Sequence changes in an antibody Fv against a YHS domain-containing protein

The target is the YHS domain-containing protein from Actinomycetes, which may be one domain of a longer protein: MAHEHNHDHGHEHAHGGHSHTPAAAPGEELAQCPVMPGSMAVKAEAEAAGLVREYEGTTYYLCCDACAPMFDADPAQYVGA
The starting binder is an antibody Fv, numbered sequentially along each chain, heavy (HC) then light (LC): VH: QVQLQQSGAELMKPGASVKISCKATGYTSTNDFMEWVKQRPGHGLEWIGEILLGRGLAHYNEKFKGKATFTADKSSNTAYMQLSSLTSEDSAVYYCARSEYEDDIADFYWGQGTSVTVSS VL: DIKMTQSPSSMYASLGERVTITCKASQDIYGFLNWFQQKPGKSPKTLIYRTSNLADGVPSRFSGSGSGQDYSLTISSLEYEDMGIYYCLQDFRAPFTFGSGTKLEIK

Computed backbone of the complex, before any changes:
Amino acid sequence: MAHEHNHDHGHEHAHGGHSHTPAAAPGEELAQCPVMPGSMAVKAEAEAAGLVREYEGTTYYLCCDACAPMFDADPAQYVGA
Amino acid sequence: QVQLQQSGAELMKPGASVKISCKATGYTSTNDFMEWVKQRPGHGLEWIGEILLGRGLAHYNEKFKGKATFTADKSSNTAYMQLSSLTSEDSAVYYCARSEYEDDIADFYWGQGTSVTVSS
Amino acid sequence: DIKMTQSPSSMYASLGERVTITCKASQDIYGFLNWFQQKPGKSPKTLIYRTSNLADGVPSRFSGSGSGQDYSLTISSLEYEDMGIYYCLQDFRAPFTFGSGTKLEIK
Repeated sequence: MAHEHNHDHGHEHAHGGHSHTPAAAPGEELAQCPVMPGSMAVKAEAEAAGLVREYEGTTYYLCCDACAPMFDADPAQYVGA
Repeated sequence: QVQLQQSGAELMKPGASVKISCKATGYTSTNDFMEWVKQRPGHGLEWIGEILLGRGLAHYNEKFKGKATFTADKSSNTAYMQLSSLTSEDSAVYYCARSEYEDDIADFYWGQGTSVTVSS
Repeated sequence: DIKMTQSPSSMYASLGERVTITCKASQDIYGFLNWFQQKPGKSPKTLIYRTSNLADGVPSRFSGSGSGQDYSLTISSLEYEDMGIYYCLQDFRAPFTFGSGTKLEIK
């Protein structure tokens, strides 16, 4: 199959390489939301809206305001993808 | 390549519940989603929601909250959608579709469809 | 919710003609746009994923392009087997939404 690296979509992709865990992210503009992994966060939008979180040394970008309280209540539930 | 086999057609009475299965064979991943889609004549295609198969994390289109419930059985590679409190508006063909998720690639593989007919 | 506006709703075209079908999203979907073909009584078949990637087994006369909010599917030379209904789907953010479809008929 023809294959192209780009900033990818909500049904995909890891950042962070092969050593273990990091979730796929579609390049520099987008990240997969850990709460709603079928949906993409726009990093700049998440930063502007206060939808960025640090947990155990990893940065997570949330796709919407509703995701923030869910992530904050139990981040471990969402990062084990 | 994944292949999806859905359960057979269902003739149902109003008020009943039905559970549709979607069995995957071939390569699978815990990061794959099973998508559920409804098709009625004159209504096009409607996304019902999805389930992240490895974690059982389900996400529903608001229009279908309370109507549809997703589950998955990892041991049998089978996803399920239950439709409750059936009405004639639930008469449709229902598809499962698996979105294969790997390094910058997503592709959709569709099941054959399950016809649900709710007698009035 | 991201609205997908697909056009035309139907069209007639001749064998060998170049056919273009479009979808416009109500916001940037960053290339998360897929195209499906559906023939009567059959399940949808994936043609294109992520804007421009040809799915396995799909003839090379099909291509996809676009960015931002504007996407298109092109059939370079229409064949009889290409008749059917074509749908776009954005899978950038839930709820995922389909275009309303384009019925393609050969005159």

Structures and binding effects alike are computed here: a model generated each interface and scoring it gave the predicted effect, with nothing measured.

1. It would seem that changing HC phenylalanine 33 to leucine, leucine 57 to isoleucine and tyrosine 101 to phenylalanine leaves predicted affinity for the target higher than that of the starting binder. In CDR-H1, Phe33 packs against target Pro37 and Gly38, whereas Leu33 makes only slight contact with Gly38. In CDR-H2, residue 57 moves its packing from target Pro37 to Tyr78. In CDR-H3, Tyr101 grazes target Gln32, while Phe101 packs on both Gln32 and Pro37. The pose also shifts: HC His59 gains packing on target Val35, and HC Arg55 loses its packing on Tyr78. Removing the tyrosine hydroxyl may suit the nonpolar surface of Pro37, but the three changes arrive together and none can be credited alone. This mutant becomes the parent.

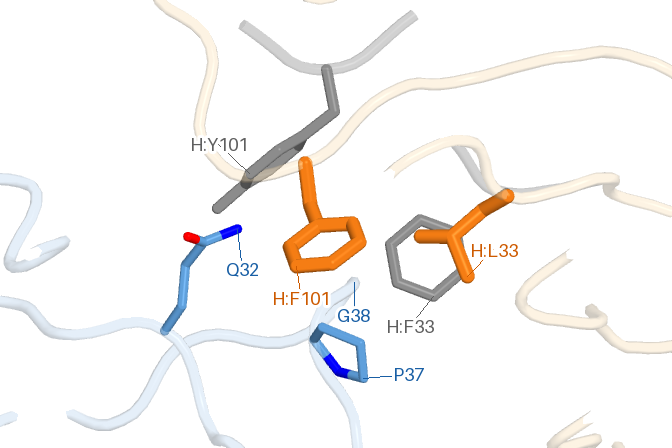
Close-up of HC tyrosine 101 to phenylalanine and phenylalanine 33 to leucine, with the old binder (gray side chains) laid onto the new pose (orange side chains) and target residues Gln32, Pro37 and Gly38 in blue. These views use one predicted model apiece and draw its polar contacts as dashes; the discussion ignores those that don't recur across predictions.

2. Carrying LC aspartate 91 to asparagine, the binder is predicted to form an interaction with the target that roughly matches that of the parent. Residue 91 lies in CDR-L3 and touches target Gly38 only lightly, both as aspartate and as asparagine, although the pose shifts somewhat. The change removes a negative charge that has no charged partner among the listed contacts, which may be why little is gained or lost. The parent is retained.

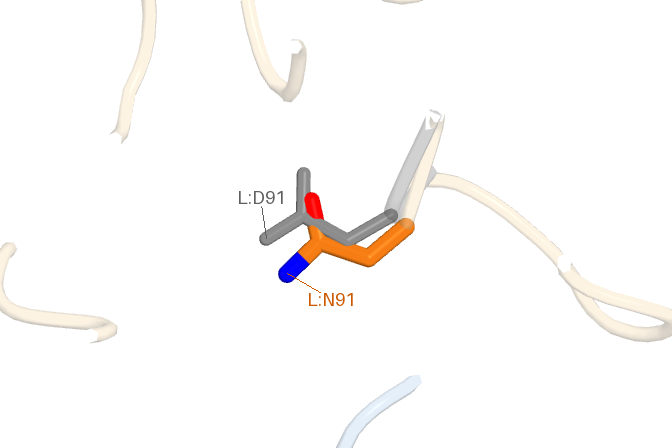
Close-up of LC aspartate 91 to asparagine, with no target residue close enough to be drawn.

3. Our model estimated that HC arginine 55 to glutamate diminished binding relative to the parent. In the parent, this CDR-H2 arginine uses its side chain to hydrogen-bond to the backbone of target Gln77. Glu55 keeps no steady contact with the target, and the pose shifts. The change reverses the charge and shortens the side chain, so the lost hydrogen bond is a likely contributor to the poorer prediction. The parent keeps its arginine.

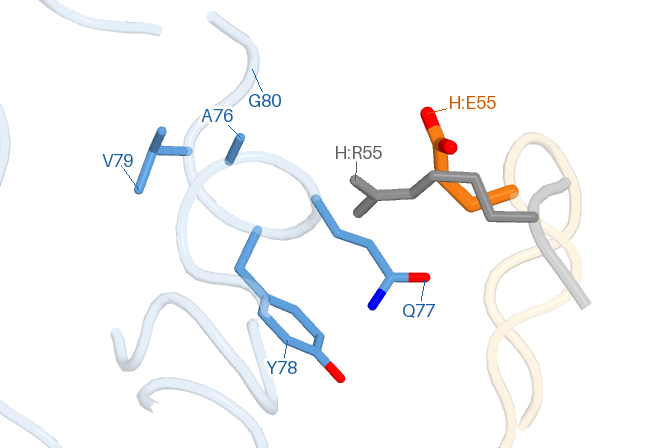
Close-up of HC arginine 55 to glutamate, with target residues Ala76, Gln77, Tyr78, Val79 and Gly80.

4. The mutant combining HC phenylalanine 101 to tryptophan with LC phenylalanine 92 to methionine and arginine 93 to leucine probably binds much less strongly than the parent. In the parent, HC Phe101 packs on target Gln32 and Pro37. In CDR-L3, Phe92 packs on target Leu30 and Met40 and pairs with Met40 backbone to backbone, while the Arg93 side chain hydrogen-bonds to the backbone of Met40 and forms a salt bridge with target Glu45. The mutant's interface could not be modelled reliably, so its own contacts cannot be read. Leucine has no charge with which to replace the salt bridge, a plausible part of the loss, but the three effects are not separated. The parent stands.

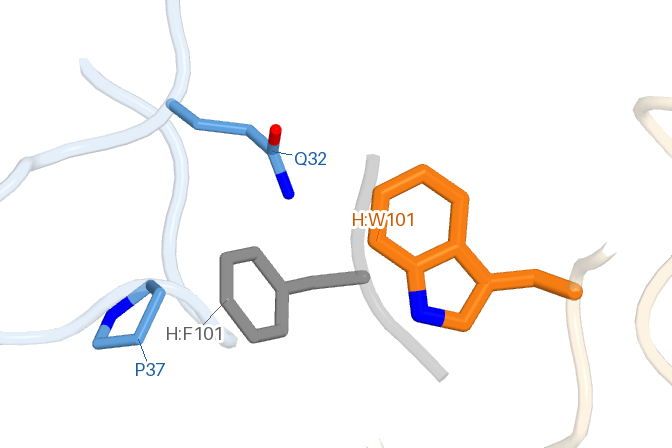
Close-up of HC phenylalanine 101 to tryptophan, with the variant laid onto the earlier design's pose and target residues Gln32 and Pro37.

5. HC leucine 33 to tyrosine is predicted to be strongly unfavorable for binding. Leu33, in CDR-H1, makes only a slight contact with target Gly38 in the parent, and the mutant yields no interface reliable enough to interpret. Size and aromaticity alone do not account for the result, since the starting binder carries phenylalanine here. The added hydroxyl may be poorly accommodated, but the contacts do not settle the matter. Leucine stays in the parent.

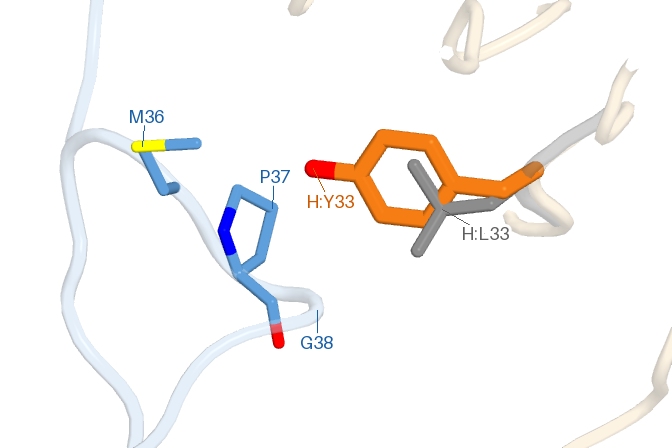
Close-up of HC leucine 33 to tyrosine, with the variant laid onto the earlier design's pose and target residues Met36, Pro37 and Gly38.

6. Scored the LC arginine 93 to serine mutant; the predicted verdict is heavily detrimental. This change stands alone, so the loss belongs to position 93. The parent's arginine, in CDR-L3, reaches the backbone of target Met40 with a side-chain hydrogen bond and pairs its positive charge with the negative charge of target Glu45. Serine is short and uncharged and cannot form that salt bridge, which probably explains much of the effect. The mutant's own contacts remain unknown for want of a trustworthy pose. The parent is unchanged.

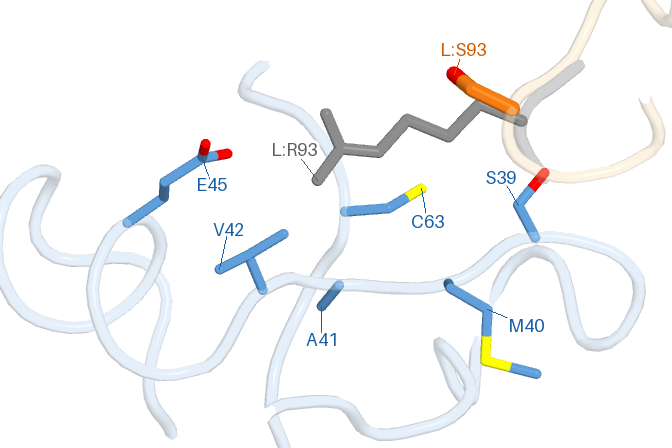
Close-up of LC arginine 93 to serine, with the variant laid onto the earlier design's pose and target residues Ser39, Met40, Ala41, Val42, Glu45 and Cys63.

7. It would seem that HC aspartate 107 to glutamate leaves predicted affinity for the target higher. Residue 107 belongs to CDR-H3, yet neither the aspartate nor the glutamate holds a steady contact with the target. The change keeps the negative charge and lengthens the side chain slightly. The pose shifts, so any benefit may be indirect, but the contacts do not explain it. This mutant becomes the new parent.

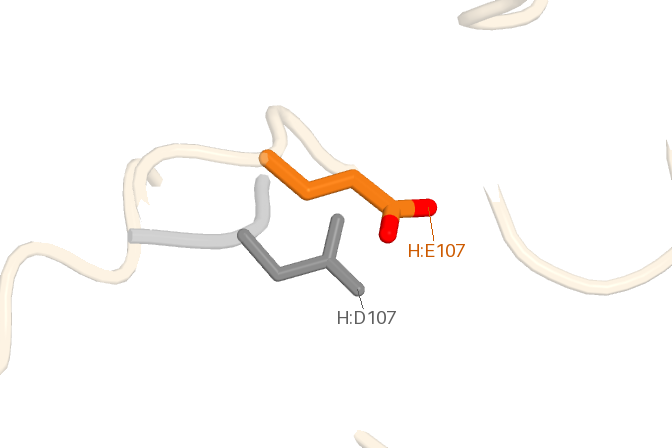
Close-up of HC aspartate 107 to glutamate, with no target residue close enough to be drawn.

8. Carrying HC leucine 52 to aspartate, the binder is predicted to form an interaction with the target that is weaker than that of the parent. This CDR-H2 residue makes a slight contact with target Pro37 before and after the change. In the shifted pose, the HC Arg55 side chain gains a hydrogen bond to the backbone of target Pro34, and HC Phe101 packs on target His18, but these additions do not rescue the prediction. A charged side chain is probably less suited than leucine to a nonpolar proline. The parent keeps Leu52.

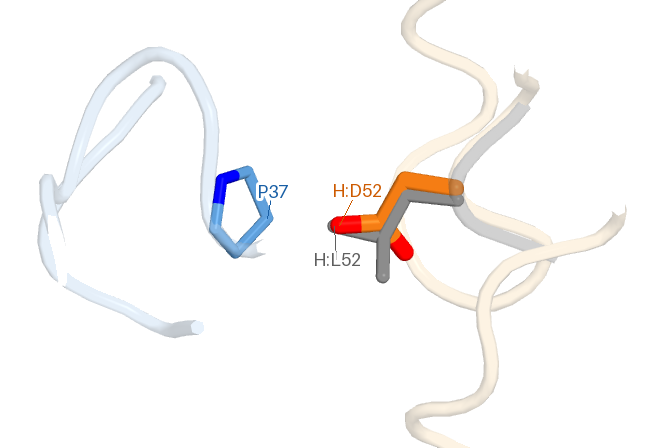
Close-up of HC leucine 52 to aspartate, with the old binder laid onto the new pose and target residue Pro37.

9. Our model estimated that LC glycine 31 to aspartate, asparagine 53 to threonine and phenylalanine 96 to tyrosine together diminished binding. Residues 31 (CDR-L1) and 53 (CDR-L2) have no steady target contact in either version. In CDR-L3, Tyr96 preserves the packing of Phe96 on target Gly38 and adds side-chain hydrogen bonds to the backbone of Gly38 and Ser39. LC Ala94 also gains packing on target Met36. The contacts therefore look richer while the prediction is poorer; they do not explain the loss, nor show which change causes it. The parent remains in place.

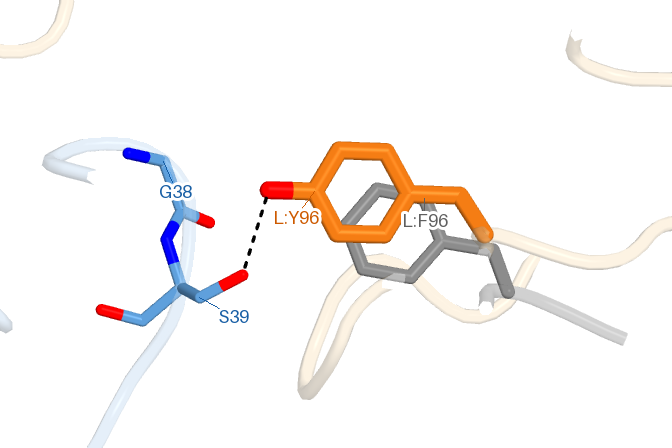
Close-up of LC phenylalanine 96 to tyrosine, with target residues Gly38 and Ser39.

10. The mutant with LC tyrosine 30 to leucine, serine 52 to aspartate and aspartate 91 to tyrosine probably binds much less strongly. In the parent, Tyr30 of CDR-L1 packs on target Glu29, Leu30 and Val42. Ser52 of CDR-L2 has no steady contact, and Asp91 only grazes target Gly38. No dependable pose is available for the mutant. Replacing tyrosine with a smaller, non-aromatic leucine may weaken the packing, but the other two changes could also contribute. The parent is kept.

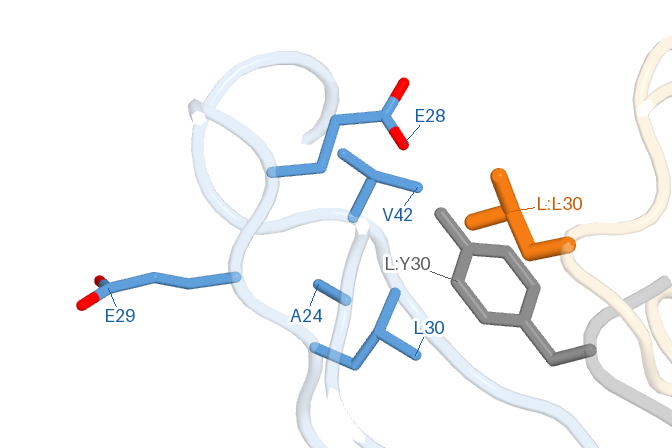
Close-up of LC tyrosine 30 to leucine, with target residues Ala24, Glu28, Glu29, Leu30 and Val42.

11. The combination of HC isoleucine 57 to leucine, HC aspartate 104 to arginine and LC tyrosine 30 to asparagine is predicted to be strongly unfavorable for binding. HC Leu57 packs on target Gln77 and Tyr78, where Ile57 packs on Tyr78 alone. HC Arg104, in CDR-H3, makes slight contacts with target Met1, Ala2, Gln32, Pro37, Gly38 and Met40, where Asp104 has none that are steady. The HC Glu50 side chain gains a hydrogen bond to the backbone of target Gly38. Against these gains, LC Asn30 packs only on target Leu30, losing Glu29 and Val42. Asparagine's smaller, polar side chain offers less nonpolar surface, a possible reason for the decline, though the changes are not isolated. The parent is retained.

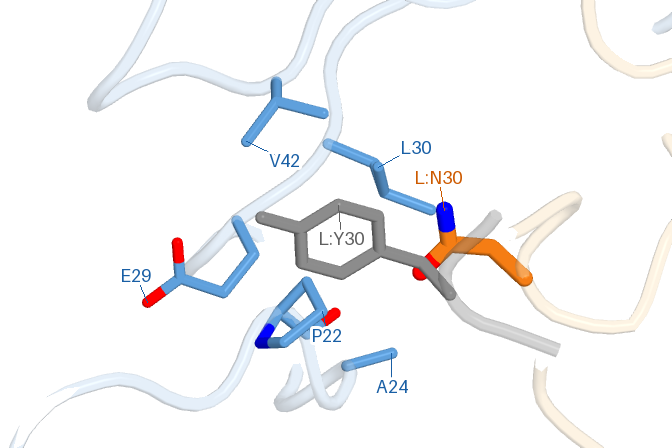
Close-up of LC tyrosine 30 to asparagine, with target residues Pro22, Ala24, Glu29, Leu30 and Val42.

12. Scored the mutant carrying HC aspartate 103 to glutamate, LC tyrosine 30 to glycine and LC arginine 93 to tyrosine; the predicted verdict is severely detrimental. HC Asp103 has no steady target contact in the parent. LC Tyr30 supplies packing on target Glu29, Leu30 and Val42, and LC Arg93 supplies the hydrogen bond to Met40 and the salt bridge with Glu45. Glycine has no side chain to pack, and tyrosine lacks arginine's positive charge, so both light-chain changes may contribute. Their shares cannot be divided, and the modelled pose is too uncertain to show what replaces the old contacts. The parent stands.

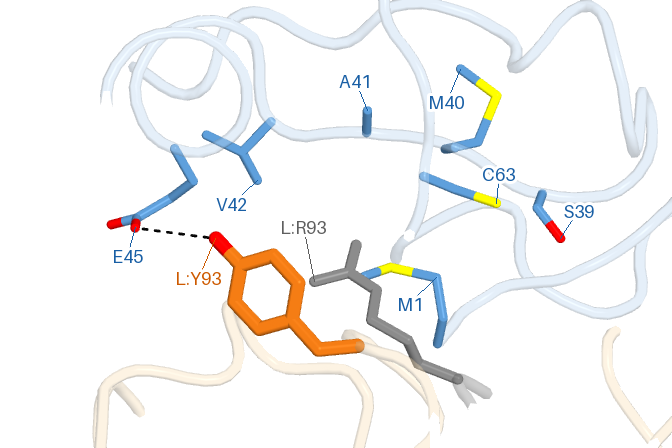
Close-up of LC arginine 93 to tyrosine, with target residues Met1, Ser39, Met40, Ala41, Val42, Glu45 and Cys63.

13. It would seem that LC alanine 94 to isoleucine leaves predicted affinity for the target higher. In CDR-L3, Ala94 contributes a hydrogen bond from its own backbone to target Ser39. Ile94 retains that bond and adds packing on target Met36 and Gly38. In the shifted pose, LC Arg93 also packs on Ser39, and the HC Glu50 side chain hydrogen-bonds to the backbone of Gly38. The larger nonpolar side chain probably helps by covering more of the surface around Met36. This mutant becomes the parent.

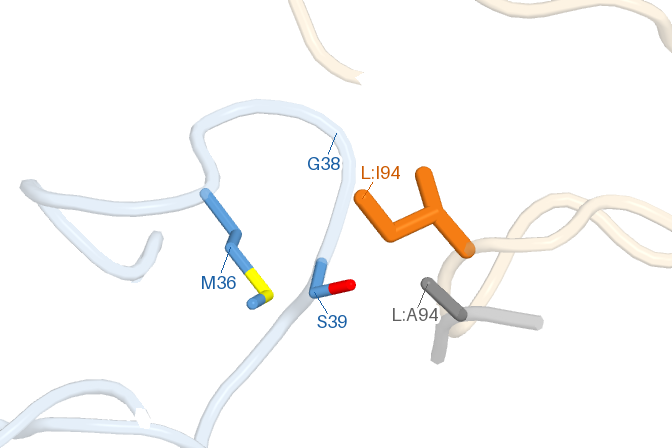
Close-up of LC alanine 94 to isoleucine, with target residues Met36, Gly38 and Ser39.

14. Carrying LC phenylalanine 92 to leucine, the binder is predicted to form an interaction with the target that is far weaker than that of the parent. Leu92 keeps the backbone-to-backbone hydrogen bond with target Met40 and still packs on that residue, but the packing on target Leu30 disappears as the pose shifts. Because the change is made alone, the loss can be assigned to this CDR-L3 position. Leucine is smaller and not aromatic, so it probably covers this nonpolar patch less fully. The parent keeps Phe92.

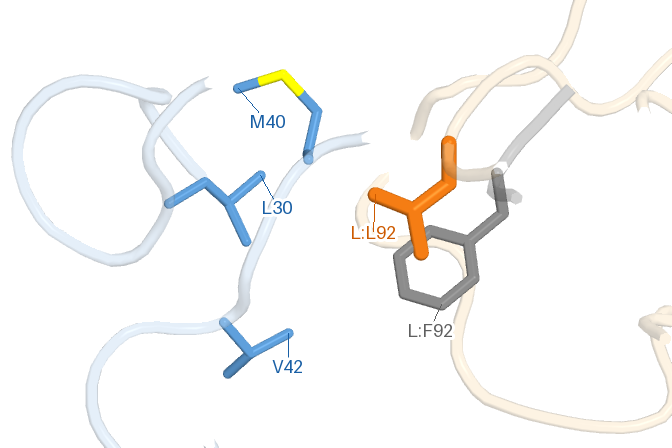
Close-up of LC phenylalanine 92 to leucine, with target residues Leu30, Met40 and Val42.

15. Our model estimated that HC asparagine 31 to serine, HC glycine 54 to alanine and LC phenylalanine 96 to tryptophan together did not appreciably change binding. HC residues 31 (CDR-H1) and 54 (CDR-H2) have no steady target contact before or after. LC Trp96 retains packing on target Gly38 and adds a side-chain hydrogen bond to its backbone, while HC Ile57 gains packing on target Gln77. These extra contacts bring no predicted advantage, and opposing effects within the group cannot be excluded. The parent is unchanged.

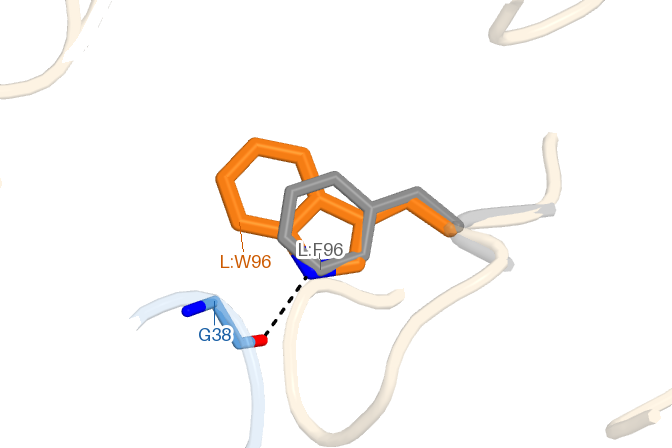
Close-up of LC phenylalanine 96 to tryptophan, with the old binder laid onto the new pose and target residue Gly38.

The best design is therefore the mutant of paragraph 13. It carries leucine 33, isoleucine 57, phenylalanine 101 and glutamate 107 in HC, and isoleucine 94 in LC. It is predicted to bind far better than the starting binder, with moderate confidence in its modelled interface: VH: QVQLQQSGAELMKPGASVKISCKATGYTSTNDLMEWVKQRPGHGLEWIGEILLGRGIAHYNEKFKGKATFTADKSSNTAYMQLSSLTSEDSAVYYCARSEFEDDIAEFYWGQGTSVTVSS VL: DIKMTQSPSSMYASLGERVTITCKASQDIYGFLNWFQQKPGKSPKTLIYRTSNLADGVPSRFSGSGSGQDYSLTISSLEYEDMGIYYCLQDFRIPFTFGSGTKLEIK

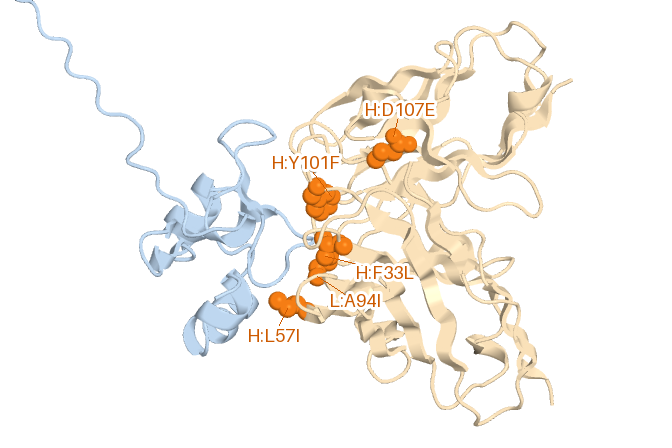
The whole final complex, with the target in pale blue, the binder in pale orange and the side chains that differ from the start as orange spheres.

What this target wants from a binder

The predictions favor a light chain that combines aromatic packing with one well-placed positive charge. LC position 93 should remain arginine, facing target Glu45 and the backbone of Met40: serine alone is predicted to be severely damaging, and the groups containing leucine or tyrosine fare no better. LC position 92 calls for phenylalanine against target Leu30 and Met40, since even leucine costs much of the predicted affinity. Tyrosine at LC 30 appears valuable beside Glu29, Leu30 and Val42, but its replacements were only tried in groups. LC Phe32 also packs on Leu30 and Met40 in the final model, though it was never varied.

Around target Met36 to Ser39, a medium-sized nonpolar side chain at LC 94 is favored, with isoleucine preferred to alanine. At LC 96, phenylalanine serves well. Tryptophan brings no predicted gain in its group, and tyrosine appears in a poorer one, so extra hydrogen bonds there are no assurance of improvement.

On the heavy chain, arginine at 55 suits the exposed backbone at target Gln77 and Tyr78, and glutamate should be avoided. Leucine is favored over aspartate at 52, near Pro37, and over tyrosine at 33. Isoleucine at 57 and phenylalanine at 101 belong to a favorable group, but their separate contributions are unresolved. Glutamate at 107 is favored over aspartate for reasons the contacts do not reveal.